# Recognizing a Strand Edge and a Helix on a Roadblock/LAMTOR2 Domain

An exposed β-strand beside a helix poses two chemical problems at once. The strand offers backbone groups that need precisely placed hydrogen-bond partners, while the neighboring nonpolar surface calls for side chains of complementary shape. A 75-residue minibinder faced such a site on a Roadblock/LAMTOR2 domain-containing protein from Oceanithermus sp. Every structure and outcome described here was computed, not measured.

Target sequence: MSKQEQLQNLLGELKAALPELREIIVASADGLPIAQLGESEIATRLAAMAATAHGLGKRIATTTHLGDLMEIVVRGNQAYFIAYAIGDKGILGLTTPAGSNLGLVRLEAQEYAKRLAELL

Starting binder: DLDIDVEVLESNNVDPPDLRDFVIDFLLFNGDEVIIRSDDYYLTVRQVDDNTYIVRAFDENDDLLFEARVRVRRR

Here is the predicted structure of the unmutated complex.
């Protein structure tokens, strides 16, 4: 099974575990799409947004002495955008409806970010 | 160009860091709040009007470590 197929399978499992997720993106630290689940037409934009969110969160965590960034959540009135580090190799970005259970999202997303880090 | 004004409203045995580097690009999702989490602490950034943000930091027990107001204006 190719690496790309393995990545897509993991994203499918994550979607199955959290059916409310709308978009899932795996991006490089530079904001380039590596894998996605959702609309391909916006993948480049989502990858760039994931890298920006992650970079901002790291700068804030470093500036505030919070230690290593684990999660950044941008809460809007319609949707949430959430980013997690995939080790030192990439970023997992998610979109979900406003009102979603962020504790549950964090639990599953962190597990899948660890598994993604092993593939990348 | 941005003019950034920071006013520390409360500090509980901590020195708040320099908050002038807060630019929240992610408010493009029409976001009202940003939460940044690490192992032992979390930070919230909440927009309270067009150019004003309240920044709070909490420890693992949800006790407030500091609170600051950040005002941002374009020159």
């Amino acid at each position: 099974m190719s690496k790309q197929e393995q990545l897509q399978n993991l994203l499918g499992e994550l979607k199955a575990a959290l059916p409310e997720l709308r978009e899932i993106i795996v991006a490089s630290a530079d904001g380039l799409p590596i894998a996605q689940l959702g609309e391909s037409e916006i993948a480049t934009r989502l990858a760039a947004m994931a890298a920006t969110a992650h970079g901002l969160g790291k700068r804030i965590a470093t500036t505030t002495h919070l230690g290593d960034l684990m999660e950044i959540v941008v809460r809007g009135n319609q949707a949430y955008f959430i980013a997690y580090a995939i080790g030192d190799k990439g970023i997992l970005g998610l979109t979900t409806p406003a009102g979603s259970n962020l504790g549950l999202v964090r639990l599953e997303a962190q597990e899948y970010a660890k598994r993604l880090a092993e593939l990348l | 160009d941005l003019d950034i004004d920071v006013e520390v409203l409360e500090s509980n045995n901590v020195d708040p860091p320099d908050l002038r580097d807060f630019v929240i690009d992610f408010l493009l999702f029409n976001g009202d709040e940003v939460i940044i989490r690490s192992d032992d602490y979390y930070l919230t950034v909440r927009q309270v009007d067009d150019n004003t943000y309240i920044v709070r930091a909490f420890d693992e027990n949800d006790d407030l470590l500091f609170e600051a107001r950040v005002r941002v204006r374009r020159r």

In the starting model, binder residues 32–37 paired with target residues 70–75, and the binder's first helix lay against target L56 and I60. Each round was compared with the reference, the best design up to that point.

## 1. I36V/D39P

Binder I36, on the pairing strand, packed against target I60 and I72, while loop residue D39 touched target M70. I36V/D39P was expected to leave affinity about intact. Both new residues kept those contacts, and V36 added target G57, suggesting that a smaller branched side chain also fitted. The reference stayed.

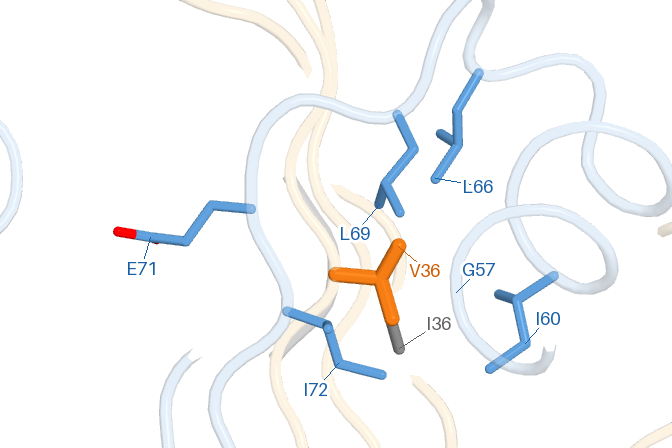
I36V near target G57, I60 and I72, with the old side chain gray, the new one orange and target residues blue. Only one of the repeated predictions is pictured each time, with dashes for its possible hydrogen bonds; only those that persist from model to model count as bonds in the text.

## 2. G31N/E33Q/V34A/L43W

Binder G31 grazed the target strand's end, E33 formed a salt bridge with target R75, V34 packed on target I72 and V74, and L43 met target T64. The predicted consequence was greatly weakened binding. No reliable complex emerged; lost charge, reduced packing or tryptophan's bulk could each have contributed.

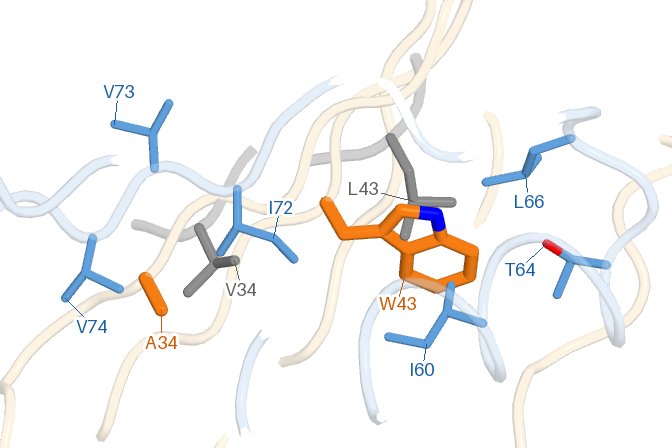
L43W and V34A near target T64, I72 and V74.

## 3. L19N/Y42E

Consider L19N/Y42E, at a binder helix position without lasting target contact and a strand position that only brushed target L66. Predicted affinity was lowered, and the binding geometry became uncertain. Direct contacts did not explain this, although the polar replacements may have disturbed the binder's own packing.

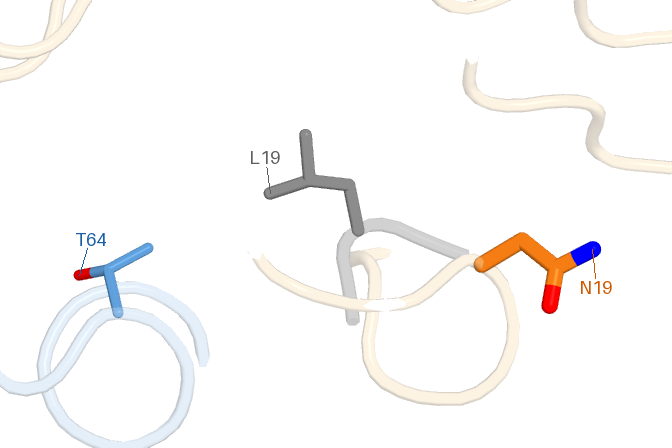
L19N near target T64, with the variant laid onto the earlier design's pose.

## 4. E33A/Y42R

Binder E33 engaged target R75 through both backbone and charge, whereas Y42 scarcely reached target L66. The takeaway from modelling was that binding deteriorated, with no dependable placement. Alanine could not form the salt bridge, but replacement of Y42, shared with round 3, was another plausible cause.

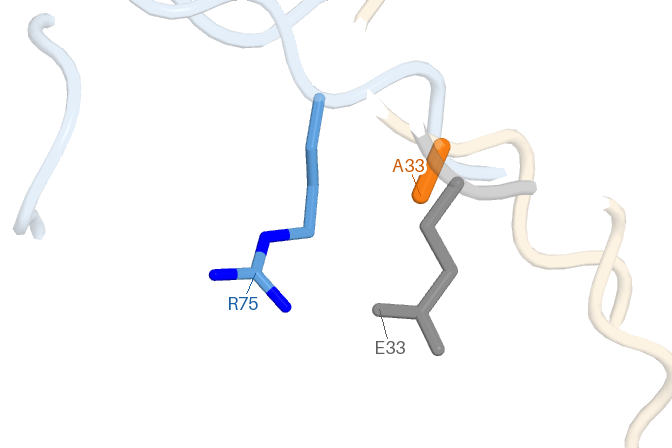
E33A beside target R75.

## 5. V23W/R37D

Binder V23 lay outside the interface. R37 hydrogen-bonded through its backbone to target M70 and E71 and formed a salt bridge with E71, but approached the like-charged target R106. V23W/R37D was expected to leave affinity roughly unchanged, so the reference stayed. W23 made no steady contact, and D37 retained the backbone bonds despite facing E71's negative charge. Pairing apparently mattered more than charge here.

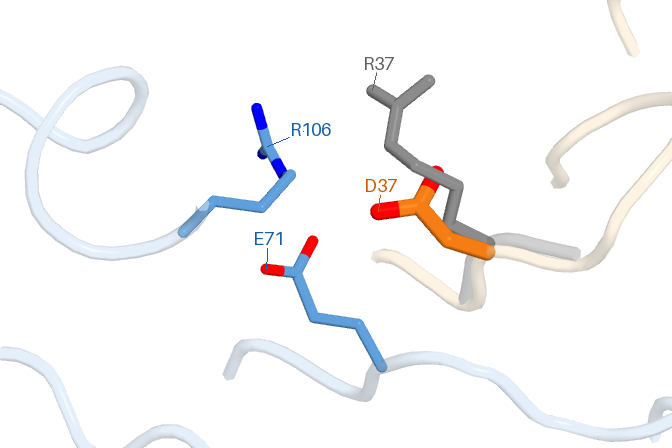
R37D near target E71 and R106.

## 6. P17G/F22A/D32S/D39N

Binder P17 rested on target T63 and T64, F22 on target I60, and D39 on target M70, while D32's backbone bonded to target R75. The computed consequence was weakened binding, without a trustworthy pose. Trimming proline and phenylalanine plausibly uncovered the target helix, though no replacement was isolated.

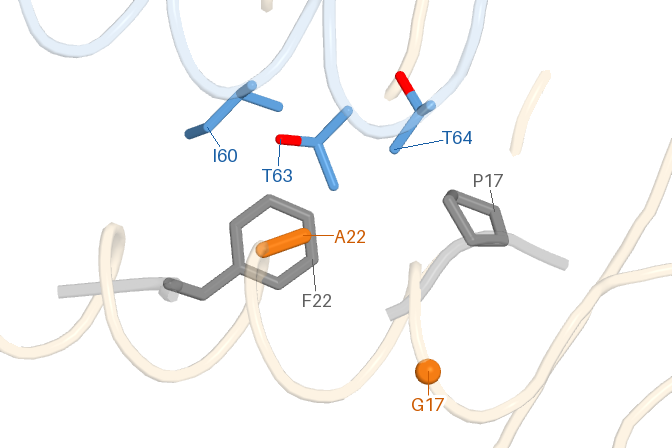
F22A and P17G near target I60, T63 and T64.

## 7. I36V/A57S

Consider I36V/A57S, where binder I36 contacted target I60 and I72 and A57, on the fourth strand, had no steady target partner. Predicted affinity was raised, and this design became the reference. V36 now also reached target G57 and L66, which S57 brushed. The binder may have settled more snugly, but round 1 had included I36V without gain, so valine alone could not be credited.

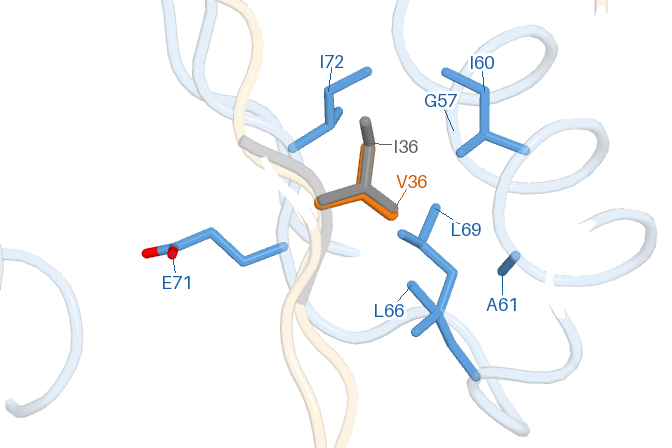
I36V among target G57, I60, L66 and I72.

## 8. N30H/G31I

In the loop before the binder's pairing strand, N30 made no steady contact and G31 grazed target V74 and R75. In the prediction, binding deteriorated. H30 remained unengaged and I31 packed on target V74, but binder F29 lost target A53 and V74. The new contact seemingly displaced existing ones.

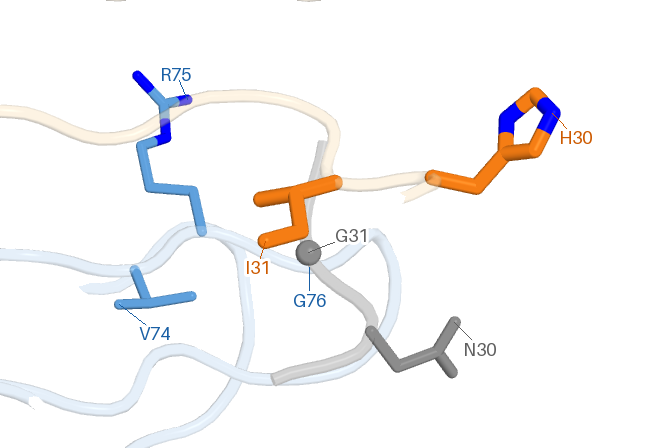
G31I and N30H near target V74, R75 and G76.

## 9. F29M/R37F

Binder F29 spanned target T52, A53, L56 and V74, while R37 lay by target E71 and R106. F29M/R37F was expected to lower affinity sharply, and no convincing complex formed. Since aspartate had been tolerated at 37, a phenyl ring may have suited those charged surroundings poorly, although F29M's share was unresolved.

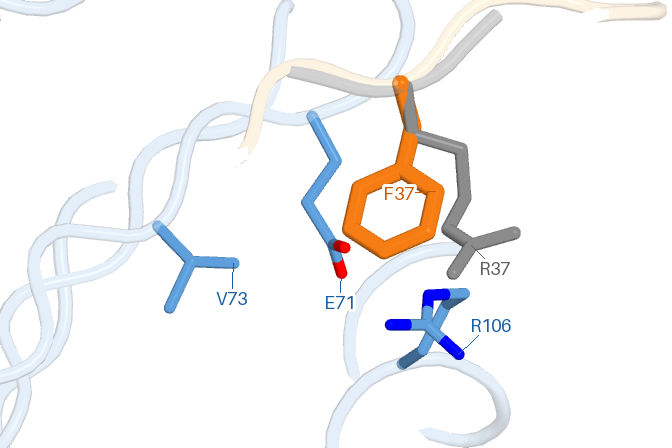
R37F near target E71, V73 and R106.

## 10. G31P/D40G

Binder G31 barely reached target V74 and R75, and loop residue D40 had no steady partner. The predicted consequence was weakened binding. P31 packed on target V74 and G40 stayed unengaged, so the contacts offered no clear explanation.

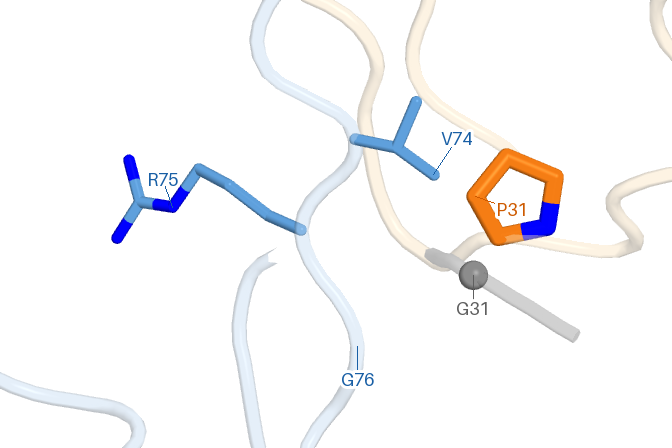
G31P near target V74, R75 and G76.

## 11. D39P/D40G

Consider D39P/D40G, in the binder loop where only D39 touched the target, at M70. Computed affinity was raised, giving a new reference. P39 kept that contact, binder S38 switched its hydrogen bond from the backbone of target L66 to that of D68, and binder F22 lost target T63. Neither replacement had brought a gain with earlier partners, suggesting that rigid proline and flexible glycine together favored a useful turn.

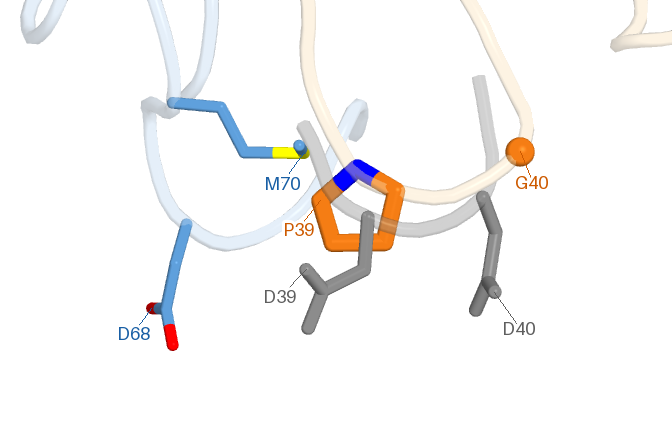
D39P and D40G near target D68 and M70.

## 12. D18W/F22Y/V34A/V36P

Binder D18 grazed target T63, F22 covered target I60, and V34 and V36 both packed on target I72. The computed takeaway was that binding deteriorated severely, leaving no reliable pose. Proline, lacking an amide hydrogen and restricting the backbone, plausibly distorted the pairing strand. V34A had also featured in round 2's large predicted loss.

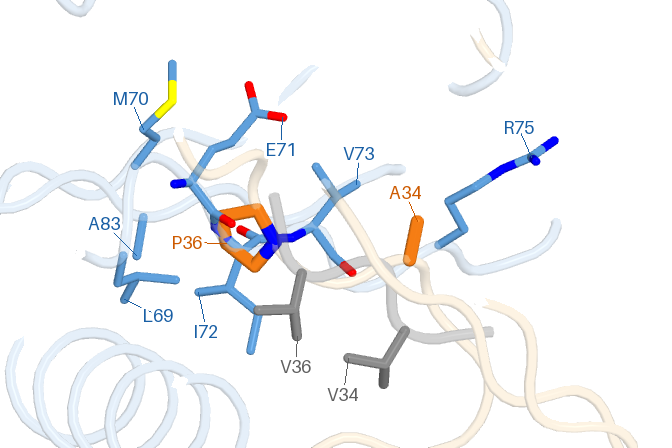
V36P and V34A along target M70–V73, with the variant laid onto the earlier design's pose.

## 13. F22I/I35V

Binder F22 packed on target I60, while I35 bonded to target V73's backbone and leaned on target R75. F22I/I35V was expected to lower affinity greatly. I22 touched target I60 and T63, and V35 kept its backbone bond but lost R75. Reduced nonpolar coverage was a possible cause, though these modest contact changes hardly explained so large a drop.

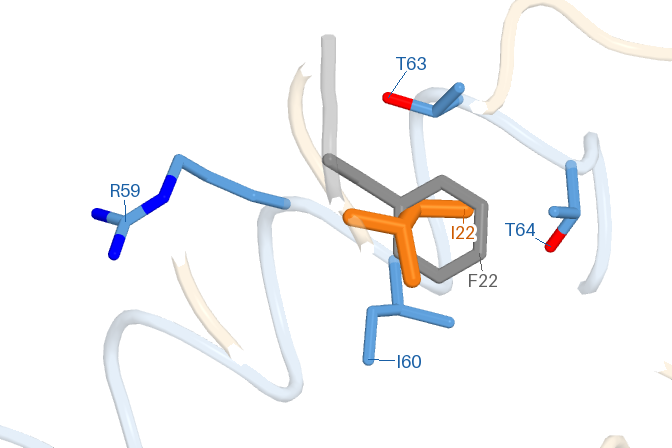
F22I near target R59, I60, T63 and T64.

## 14. L28Y/P39K

Binder helix residue L28 skimmed target T52, and P39 packed on target M70. The modelled consequence was weakened binding. Y28 packed on T52 and binder F22 and V34 gained contacts, but K39 only grazed the target and binder L43 lost target T64. Removing proline may have loosened the turn.

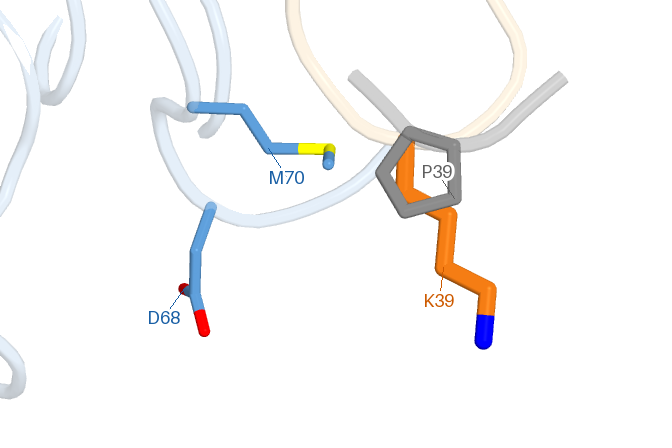
P39K near target D68 and M70.

## 15. I35Y/P39I

Consider I35Y/P39I, replacing the binder residue paired with target V73 and the proline resting on target M70. Predicted affinity was greatly lowered, and the placement became unreliable. Tyrosine may have crowded the strand, or isoleucine altered the turn.

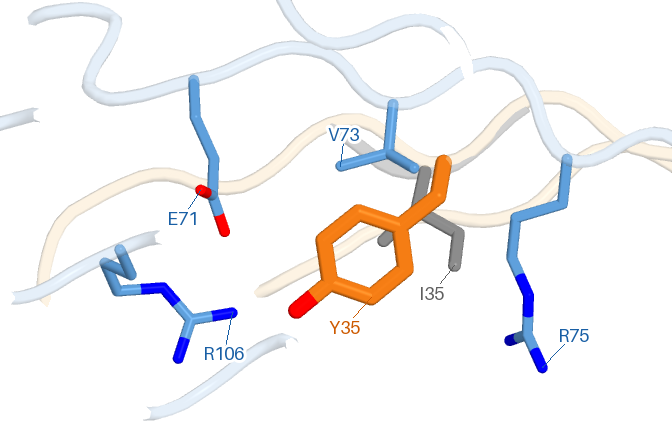
I35Y near target E71, V73, R75 and R106.

## 16. D18N/F26K/G31D/I35M

Binder D18 and G31 barely met the target, F26 packed on target I60, and I35 paired with target V73. In the model, binding deteriorated severely, with no credible pose. Lysine at 26 would have brought charge to a nonpolar patch, though replacement of I35 again accompanied a large loss.

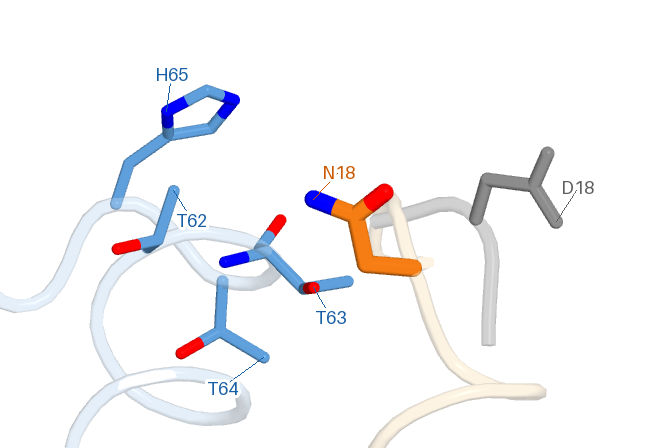
D18N near target T62–H65, with the variant laid onto the earlier design's pose.

## 17. F26V/G31P/Y41G/R73Y

Binder F26 packed on target I60 and Y41 on target L66; G31 grazed target V74 and R75, and binder R73 lay outside the interface. These replacements were expected to raise affinity greatly, and the design became the reference. V26 met target L56, while P31 and G41 touched only lightly and Y73 remained unengaged. Binder P39 gained target G67, and G40 formed a backbone hydrogen bond with target L66. Removing bulk may have let the loop approach, but no single replacement could be credited.

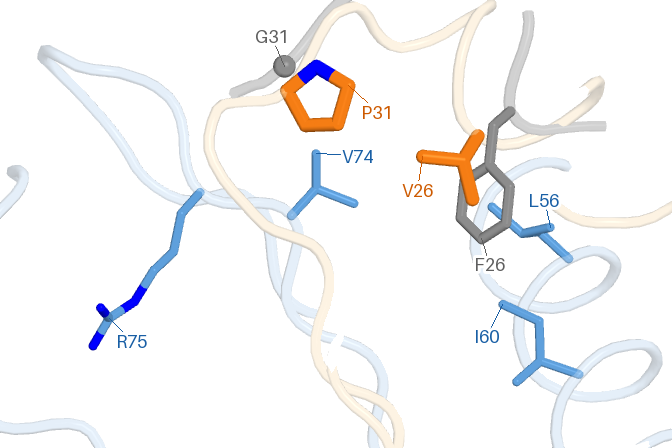
F26V and G31P near target L56, I60, V74 and R75.

## 18. D1S/S38A

Terminal binder residue D1 had no steady contact, while S38 packed on target L66 and G67 and hydrogen-bonded to the backbone of G67 and D68. The predicted consequence was essentially preserved binding, and the reference stayed. A38 kept the packing without those bonds, suggesting that the hydroxyl was dispensable.

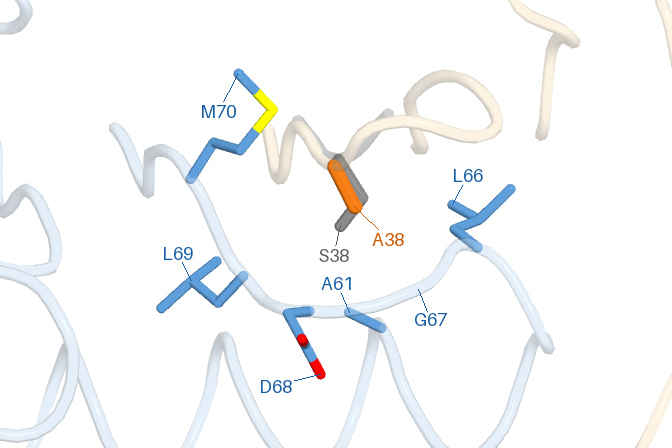
S38A beside target L66, G67 and D68.

## 19. F22W/F29A/D32L/S38A

Consider these four replacements, where binder F22 covered target I60, T63 and T64, F29 spanned target helix and strand, D32 paired with target R75, and S38 met the target loop. Predicted affinity was neither clearly raised nor lowered, and the reference stayed. A29 disengaged and A38 kept only its packing. However, W22 retained I60 and hydrogen-bonded to T63, and L32 added packing on target R75, G76 and N77, perhaps compensating.

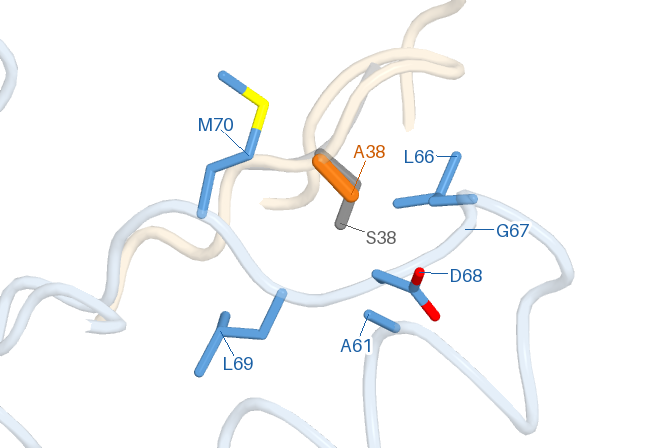
S38A near target A61 and L66–M70.

## The resulting design

The best design came from round 17 and carried F26V/G31P/I36V/D39P/D40G/Y41G/A57S/R73Y. Its interface was confidently modelled, and it was predicted to bind far better than the start.

Final binder: DLDIDVEVLESNNVDPPDLRDFVIDVLLFNPDEVIVRSPGGYLTVRQVDDNTYIVRSFDENDDLLFEARVRVYRR

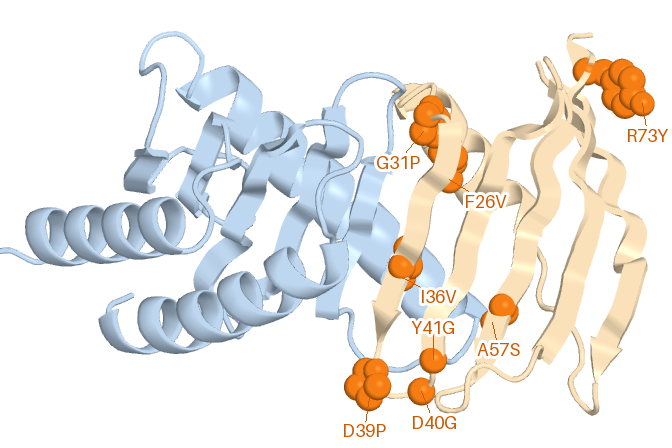
The final complex, with the target pale blue, the binder pale orange and side chains differing from the start as orange spheres.

## What the target wanted

The predictions favored unbroken backbone pairing between binder residues 32–37 and target 70–75, with branched nonpolar side chains at binder 34, 35 and 36. V34 and V36 covered target I72, and every variant replacing I35 fared far worse, though never with that change alone. Binder E33's salt bridge with target R75 persisted in every reference, whereas charge at binder 37 appeared negotiable.

Against the target helix, the models favored nonpolar cover from binder P17, V26 and L43 and an aromatic ring at 22, with binder D25 countering target R59. Binder F29 packed broadly but could be lost alongside other changes. Near target L66–M70, they favored a compact binder turn, with a small residue at 38 followed by proline and two glycines.

The predictions argued against proline within the pairing strand, alanine at binder 34, lysine at 26 and charge at 42. Because all replacements came in groups, these preferences remained inferences about combinations.